The target was the plasmid stabilization system protein ParE from Alphaproteobacteria.

Target sequence: MRVAFSTEARRDLRYIAVFISADSLGAAFKLVGELETACLGLADHPQRYELVPGFEHLAYRRRPLGNYAIIYAVSDTILIVRVLHSAMDLSTALGD

Starting antibody Fv, with each chain numbered sequentially: VH: EVTLKESGPALVKPTQTLTLTCTFSGFSDLFGISVDGWIRQPPGKALEWLANILLDDKIYYNPSLKNRLTISKDTSKNQVVLTMTNMDPVDTATYYCARMRIWNPHVWGQGTMVTVSS VL: DIQMTQSPSSLSASVGDRVTITCLASEDIDDDLAWYQQKPGKAPKLLIYAADNLESGVPSRFSGSGSGTDYTLTISSLQPEDFATYYCQQFYSSEWTFGGGTKVEIK

In silico complex, binder last:
């Protein structure tokens, strides 16, 4: 099953890289690499993670990784919708 | 499948300004997350880092050389440019560009030899 | 500014010898260390990424180890093509630094 990244998810990953790189360049690249691997790994058993409460109509699911959450949707492909810090309010971040 | 190529003058006179260009080809980065840098190596000596430009255009210079260095990038041309002022014979070196990426993080150009002499 | 102290600066060895090269960082670099091989007139070639990850196409006789401030490159059985200069590099910081190099010569 193919994994694709939304424009917003790509921007989220860039912002995470910039934010962490202020402390450590190596840590920023390690974290983004781990997030990318976790996103691509959703091709295996993609419906394993819970639906996001309040966004079931969009079939959004949430995979946690460290201090981050991968928001994705499963159809004929897997779309990575957002990659958000776990402290963020999901209704605000996903509602726009 | 990514290649980097340095270009610029092979000979520079003392006090002149050196301008080097790194051109990237065959390059595809899904997220645009990279660091582009310049490194030099005087003949028979160790590698010396010069400058980095990050994905958010933040710039870092070797502190001992920072007053002489300017790095910039031109995304439309897939190029990174290094300028070094007030060249001296001790600056004679091979100059390399390199890119750090998420996976396989250090891809290097072949290098270009710059000789500084009268 | 993270200083990288590499030792020895040179060594002589015979084909088949086990060779170890050390790199000491002035502060913890969290395994953000690369090892390079360089032959005369050539660009450095990446051998080991992130302290212990062998780059694709690099022979398994090369290995990296260490953590924190202390890192080691090992060549388990030196081959004729391994006579070169070796460098470590930290990429923990946005200001990269290299070790002084280790020249490995044939005895």
């Amino acid at each position: 099953m193919r994994v694709a990244f939304s424009t917003e998810a790509r921007r989220d990953l860039r912002y995470i890289a910039v934010f962490i790189s202020a402390d450590s360049l190596g840590a920023a690249f390690k974290l983004v690499g781990e997030l990318e691997t976790a996103c691509l790994g959703l091709a295996d058993h993609p419906q394993r993670y819970e639906l996001v409460p309040g966004f079931e109509h969009l079939a959004y699911r949430r995979r946690p990784l460290g201090n981050y959450a991968i928001i994705y949707a499963v159809s004929d492909t897997i779309l990575i919708v957002r990659v958000l810090h776990s402290a963020m309010d999901l209704s605000t971040a996903l509602g726009d | 499948e990514v290649t980097l190529k340095e270009s610029g003058p092979a000979l520079v006179k003392p006090t002149q300004t050196l301008t080097l260009t790194c051109t990237f080809s065959g390059f595809s980065d899904l997220f645009g997350i990279s660091v582009d840098g310049w490194i030099r190596q005087p003949p028979g000596k160790a590698l010396e880092w010069l400058a980095n430009i990050l994905l958010d255009d933040k710039i870092y210079y070797n502190p001992s050389l920072k007053n002489r260095l300017t790095i910039s990038k031109d995304t439309s041309k897939n190029q990174v440019v290094l300028t070094m002022t007030n060249m001296d014979p001790v600056d004679t070196a091979t100059y390399y560009c390199a890119r750090m990426r998420i996976w396989n993080p250090h891809v290097w150009g072949q290098g270009t030899m710059v000789t500084v002499s009268s | 500014d993270i200083q990288m102290t590499q030792s020895p600066s040179s060594l002589s060895a015979s084909v088949g010898d086990r060779v170890t090269i050390t790199c000491l960082a002035s502060e913890d670099i969290d395994d953000d260390l690369a090892w390079y091989q360089q032959k005369p007139g050539k660009a450095p070639k990446l051998l080991i990424y992130a302290a212990d990850n062998l780059e694709s196409g690099v022979p398994s006789r090369f290995s990296g180890s260490g953590s924190g401030t202390d890192y080691t490159l090992t060549i388990s059985s030196l081959q004729p093509e391994d006579f070169a200069t070796y460098y470590c590099q930290q990429f923990y910081s946005s200001e990269w630094t290299f070790g002084g190099g280790t020249k490995v010569e044939i005895k």

Every structure and binding effect described here was computed rather than measured.

## Step 1: heavy 31 and 35

F to Y at heavy position 31, with V to I at heavy 35, was predicted to be strongly damaging. In the parent, heavy F31 lay against target F5, R10, L13 and E36, and heavy V35 against target L25 and F29. The variant could not be placed reliably. Either enlargement may have crowded a close fit.

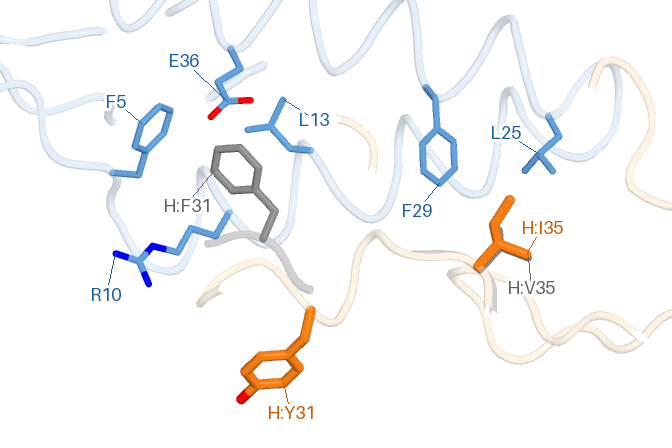
Heavy F31 to Y and V35 to I, laid onto the parent's pose, with old side chains gray, new ones orange and target F5, L13, L25 and F29 blue. Here and below, any dashes link polar atoms that lie close in one sampled model; the text goes by what most predictions agree on, which may be fewer bonds.

## Step 2: heavy 33

I to W at heavy position 33 was predicted to be damaging. The isoleucine had nestled among target R14, A17 and F29. No dependable complex emerged with tryptophan, perhaps because the indole was too large for that space.

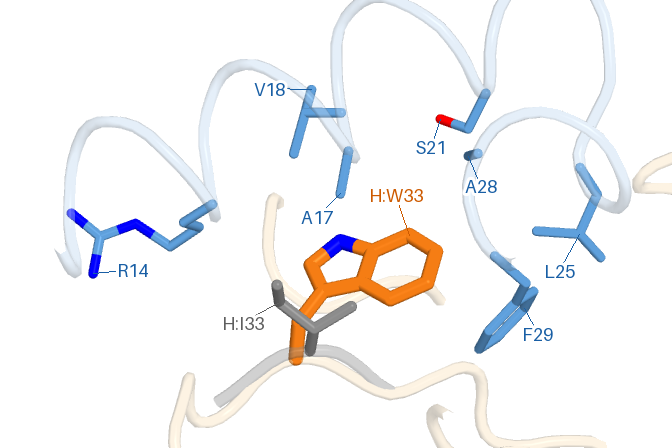
Heavy I33 to W beside target R14, A17, V18 and F29.

## Step 3: light 30

The prediction for D to W at light position 30 was strongly damaging. The aspartate had held target K30 through a salt bridge and a backbone hydrogen bond. The variant's binding geometry was uncertain, leaving the effects of lost charge and added bulk unresolved.

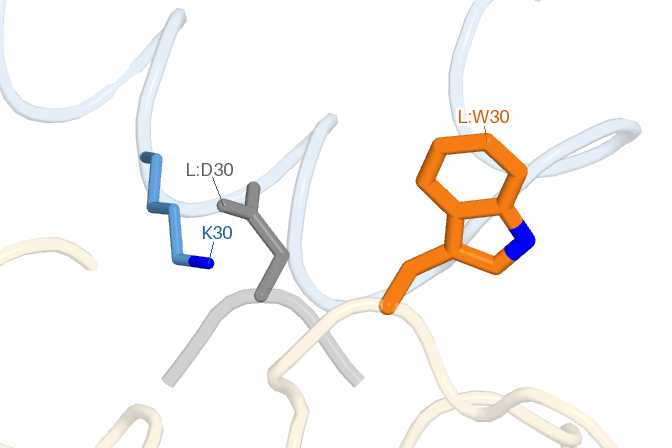
Light D30 to W beside target K30.

## Step 4: heavy 31 and light 92

Pairing F to Y at heavy position 31 with Y to P at light 92 was predicted to be strongly damaging. Light Y92 had rested on target S24 and bonded backbone to backbone with target L25, an arrangement proline could distort. No reliable structure resulted. Heavy Y31 again came under suspicion, but had not been tested alone.

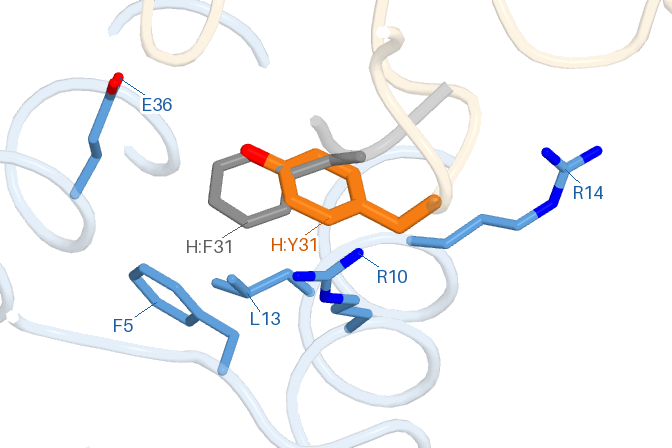
Heavy F31 to Y among target F5, R10, L13, R14 and E36.

## Step 5: heavy 55

L to F at heavy position 55 was predicted to be strongly advantageous, and the variant became the parent. Leucine had leaned on target R14 and V18. Phenylalanine kept the backbone hydrogen bond to target R14 while packing against A17, V18 and F29. The ring probably filled this hydrophobic patch more completely, outweighing packing lost elsewhere at target L13 and G26.

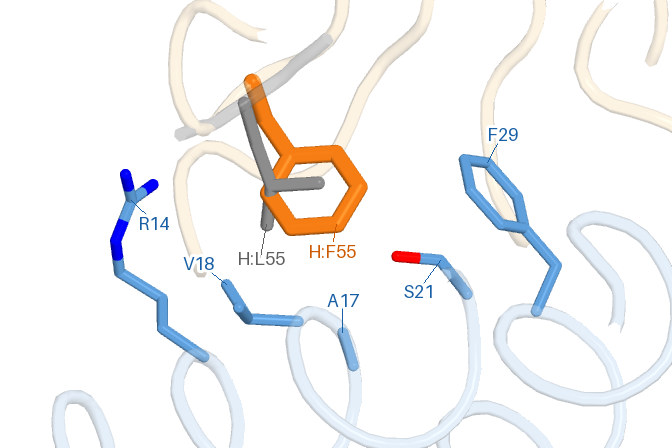
Heavy L55 to F beside target R14, A17, V18 and F29.

## Step 6: heavy 103 and light 53

W to Q at heavy position 103 and N to T at light 53 were together predicted to be advantageous, and both were carried forward. Tryptophan had covered target G33, E36 and T37, with a hydrogen bond to E36. Glutamine instead bonded to target T37 and the G33 backbone. Light 53 made no lasting target contact in either form, so a slimmer polar residue at heavy 103 was the likelier, though unproven, explanation.

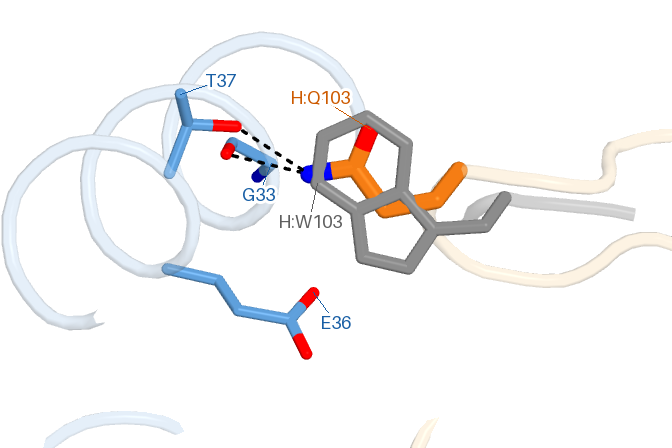
Heavy W103 to Q beside target G33, E36 and T37.

## Step 7: heavy 56 and 101

D to N at heavy position 56, with R to T at heavy 101, was predicted to be tolerated, and the parent stayed. Heavy 56 loosened its contact with target V18, while heavy 101 only grazed target F29 either way. Heavy F31 and I33 gained packing against target V32, but heavy F31 lost its hydrogen bond to target R14, and heavy F55 and M100 withdrew from target F29 and L25, respectively. These shifts may have cancelled out.

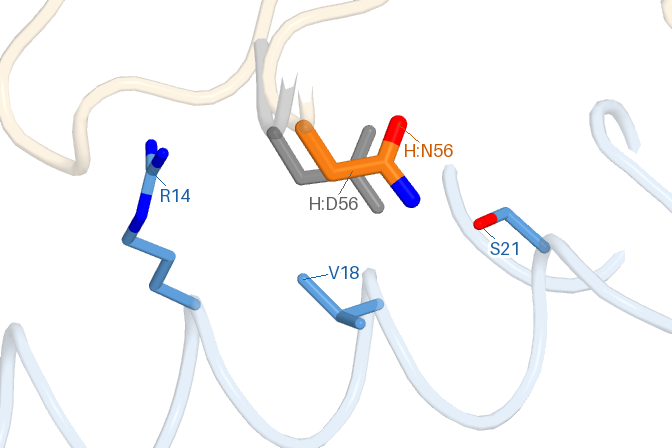
Heavy D56 to N near target R14, V18 and S21.

## Step 8: heavy 31 and 102, light 30

F to W at heavy position 31, I to D at heavy 102 and D to R at light 30 were jointly predicted to be strongly damaging. Heavy W31 reached target V32 but gave up R10 and R14. Heavy D102 lost target V32 and brought a negative charge close to target E36. Light R30 could not form the salt bridge to target K30. Repulsion between like charges plausibly contributed.

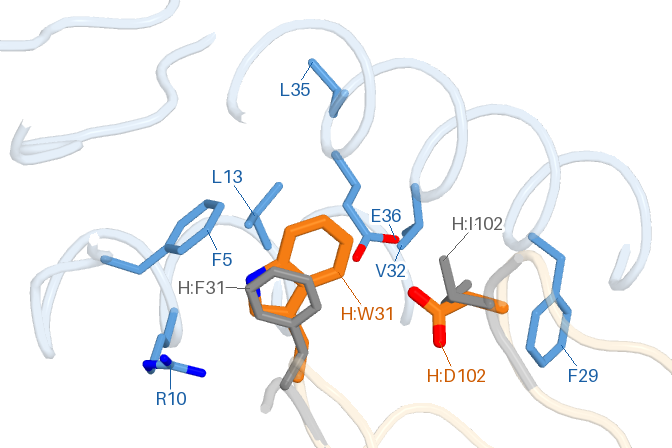
Heavy F31 to W and I102 to D among target F5, L13, F29, V32 and E36.

## Step 9: heavy 33, light 92 and 93

Combining I to G at heavy position 33, Y to W at light 92 and S to Y at light 93 was predicted to be strongly damaging. Glycine removed the packing against target R14, A17 and F29. Light W92 kept its backbone bonds and spread onto target G26 and A27, while light 93 remained peripheral. A cavity at heavy 33 seemed the likeliest cause.

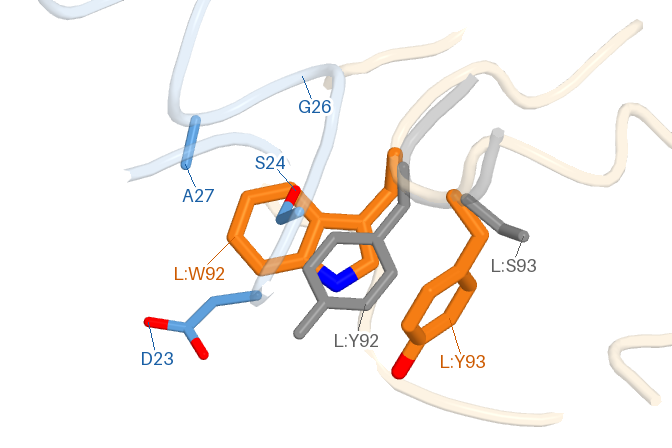
Light Y92 to W and S93 to Y near target D23, S24, G26 and A27.

## Step 10: light 93

S to R at light position 93 was tolerated in the prediction but not retained. Serine had only brushed target L25. Arginine skimmed target D23 and L25 without forming a salt bridge, suggesting that a nearby opposite charge was not enough to help.

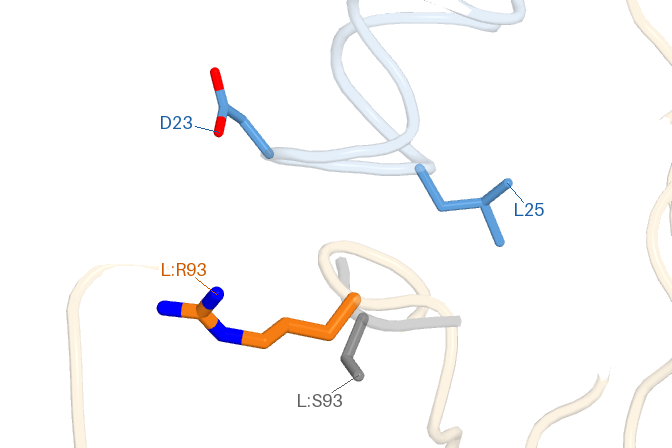
Light S93 to R near target D23 and L25.

## Step 11: heavy 34, light 92 and 94

S to N at heavy position 34, Y to R at light 92 and S to R at light 94 were predicted to be neutral together, leaving the parent in place. Heavy 34 stayed at the margin of target F29. Light R92 preserved the backbone bonding and the packing against target S24, adding a side-chain hydrogen bond there, and light R94 bonded to the backbone of target A22. The new bonds may only have repaid the cost of displacing water.

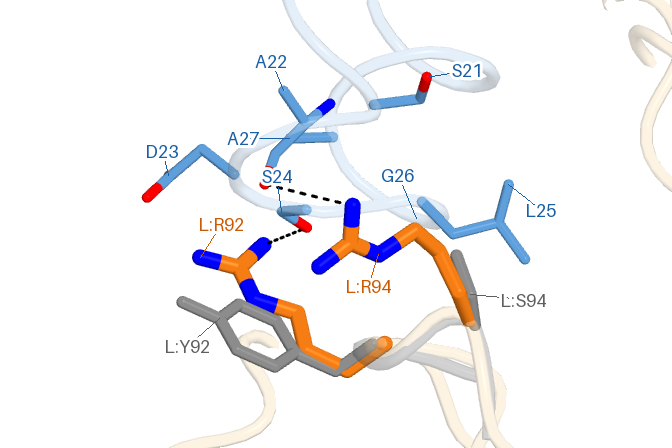
Light Y92 to R and S94 to R along target A22, S24, L25 and G26.

## Step 12: heavy 34 and light 30

S to M at heavy position 34, with D to F at light 30, was predicted to be tolerated, though neither was kept. Heavy 34 still made only glancing contact with target F29. Light F30 surrendered the salt bridge and hydrogen bond to target K30. That pairing therefore looked dispensable in this parent, and step 3 may have reflected tryptophan's bulk or a less forgiving starting design.

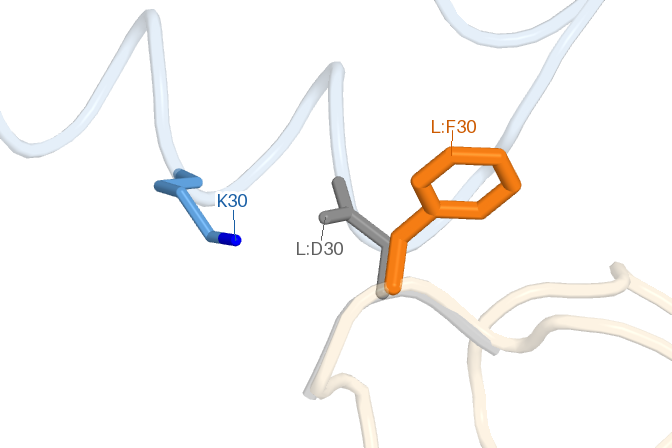
Light D30 to F beside target K30.

## Step 13: heavy 103 and light 94

For Q to Y at heavy position 103 with S to M at light 94, the predicted effect was strongly damaging. Tyrosine kept hydrogen bonds to target G33 and T37 and added packing against E36, while methionine settled on target S21 and L25. Light D30 lost its salt bridge to target K30, but a similar loss had been tolerated in step 12. The contacts did not explain so large a drop.

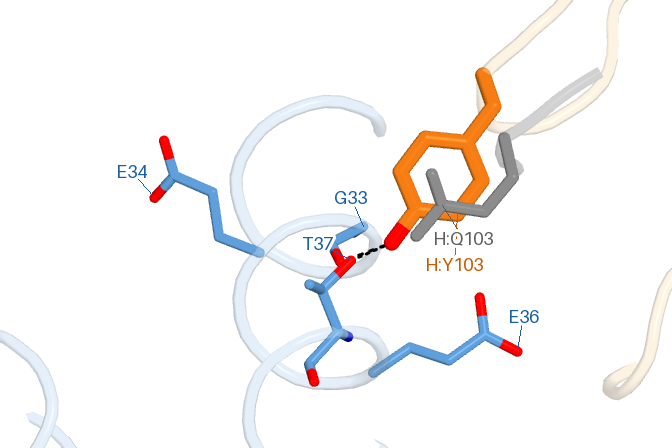
Heavy Q103 to Y beside target G33, E36 and T37.

## Step 14: heavy 30 and 101

L to E at heavy position 30, with R to T at heavy 101, was predicted to be neutral and was not adopted. Glutamate traded leucine's hydrophobic contact with target F5 for a salt bridge to target R10, apparently an even exchange. The shift toward target V32 seen in step 7 recurred, pointing to the shared threonine as its source.

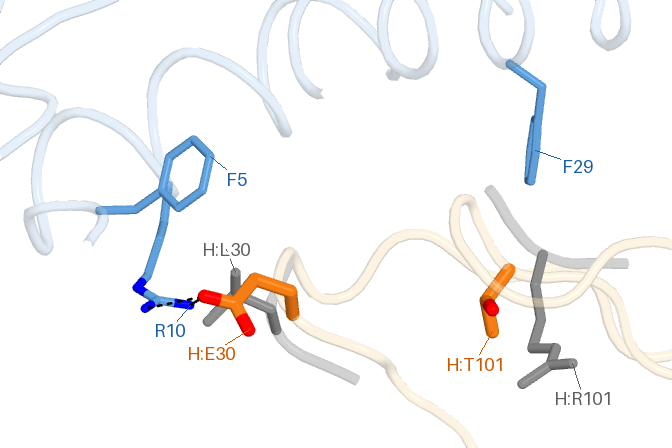
Heavy L30 to E and R101 to T with target F5, R10 and F29.

## Step 15: light 92 and 94

Y to L at light position 92 and S to M at light 94 were predicted to be damaging as a pair. Leucine bonded to the backbone of target L25 and G26 but lost tyrosine's packing and hydrogen bond at target S24. Methionine gained contact with target L25. Losing S24 may have mattered, since the tolerated light R92 had kept that target contact, but light M94 had also appeared in step 13.

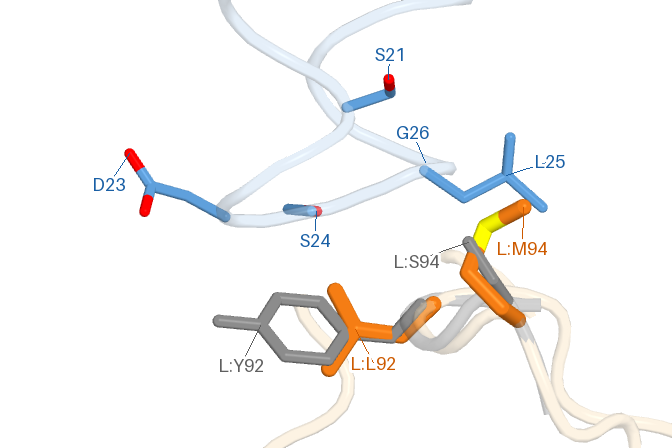
Light Y92 to L and S94 to M near target S21, S24, L25 and G26.

## Step 16: heavy 101, light 32 and 91

R to T at heavy position 101, D to S at light 32 and F to Y at light 91 were predicted to be advantageous together, and all entered the parent. Light S32 gave up a salt bridge to target K30 and packing against target G26. Light Y91 kept its backbone bond to that glycine and now lay against it too, as a ring can where no side chain intervenes. The heavy chain again shifted toward target V32. Because heavy T101 had appeared in neutral variants, the light substitutions probably contributed, though their shares were unknown.

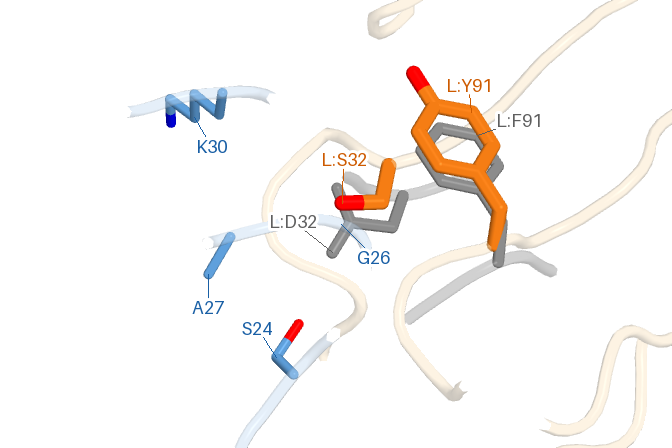
Light D32 to S and F91 to Y around target S24, G26, A27 and K30.

## Step 17: heavy 101 and light 94

T to M at heavy position 101, with S to R at light 94, was predicted to be damaging. Arginine again bonded to the backbone of target A22, and methionine, like threonine, hardly reached target F29. Heavy F31 and I33 lost target V32, while heavy F55 and M100 regained target F29 and L25. Heavy 101 may thus have acted indirectly, by positioning other residues.

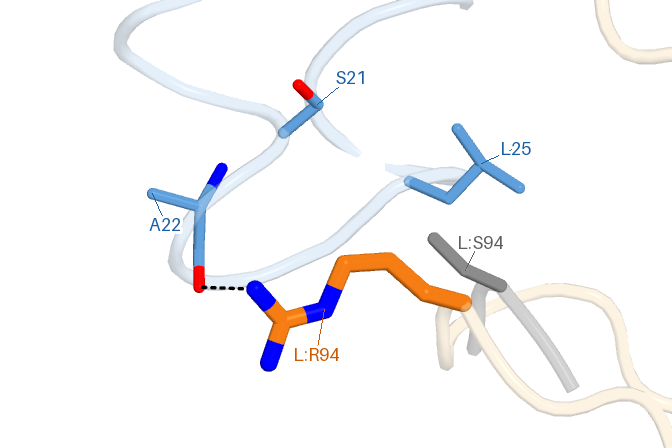
Light S94 to R near target S21, A22 and L25.

## Step 18: heavy 33 and 103

The prediction for I to L at heavy position 33 with Q to G at heavy 103 was damaging. Leucine held target R14 and A17 but lost F29 and V32, suggesting that isoleucine's branching mattered. Glycine abandoned glutamine's hydrogen bond and packing with target E36. Either loss could have been responsible.

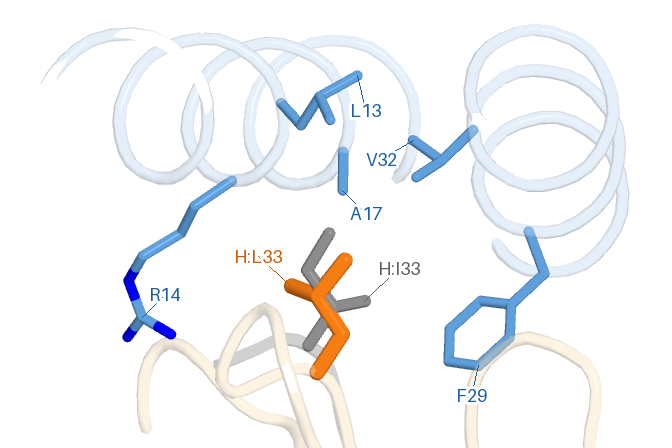
Heavy I33 to L among target R14, A17, F29 and V32.

## The resulting design

The best design came from step 16 and was predicted to be far better than the start. It carried heavy F55, T101 and Q103 with light S32, T53 and Y91.

Final sequence: VH: EVTLKESGPALVKPTQTLTLTCTFSGFSDLFGISVDGWIRQPPGKALEWLANILFDDKIYYNPSLKNRLTISKDTSKNQVVLTMTNMDPVDTATYYCARMTIQNPHVWGQGTMVTVSS VL: DIQMTQSPSSLSASVGDRVTITCLASEDIDDSLAWYQQKPGKAPKLLIYAADTLESGVPSRFSGSGSGTDYTLTISSLQPEDFATYYCQQYYSSEWTFGGGTKVEIK

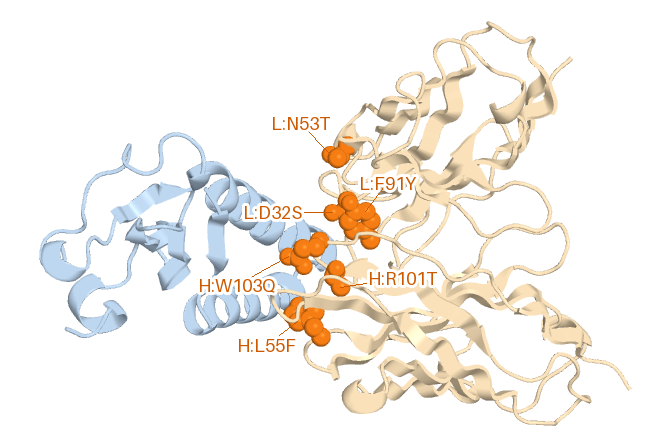
The final complex, with the target pale blue, the binder pale orange and side chains that differ from the start as orange spheres.

The predictions favored closely fitted hydrophobic side chains against the target's helices. Heavy F31 covered target F5, L13 and V32, heavy I33 spanned target A17, F29 and V32, and heavy V35, M100 and I102 gathered around target F29. Phenylalanine at heavy 55, over target A17 and V18, gave the only predicted gain traced to a single substitution. Near target E36, the preferred designs had polar glutamine at heavy 103.

On the light chain, the predictions favored tyrosines at 91 and 92 with backbone bonds to target S24, L25 and G26, although arginine also served at light 92. Salt bridges to target R10 and K30 appeared optional. The clearest things to avoid were tryptophans at heavy 33 and light 30. Evidence from combined substitutions also argued against larger rings at heavy 31, glycine or leucine at heavy 33, an acid at heavy 102, tyrosine or glycine at heavy 103, proline or leucine at light 92, and methionine at light 94.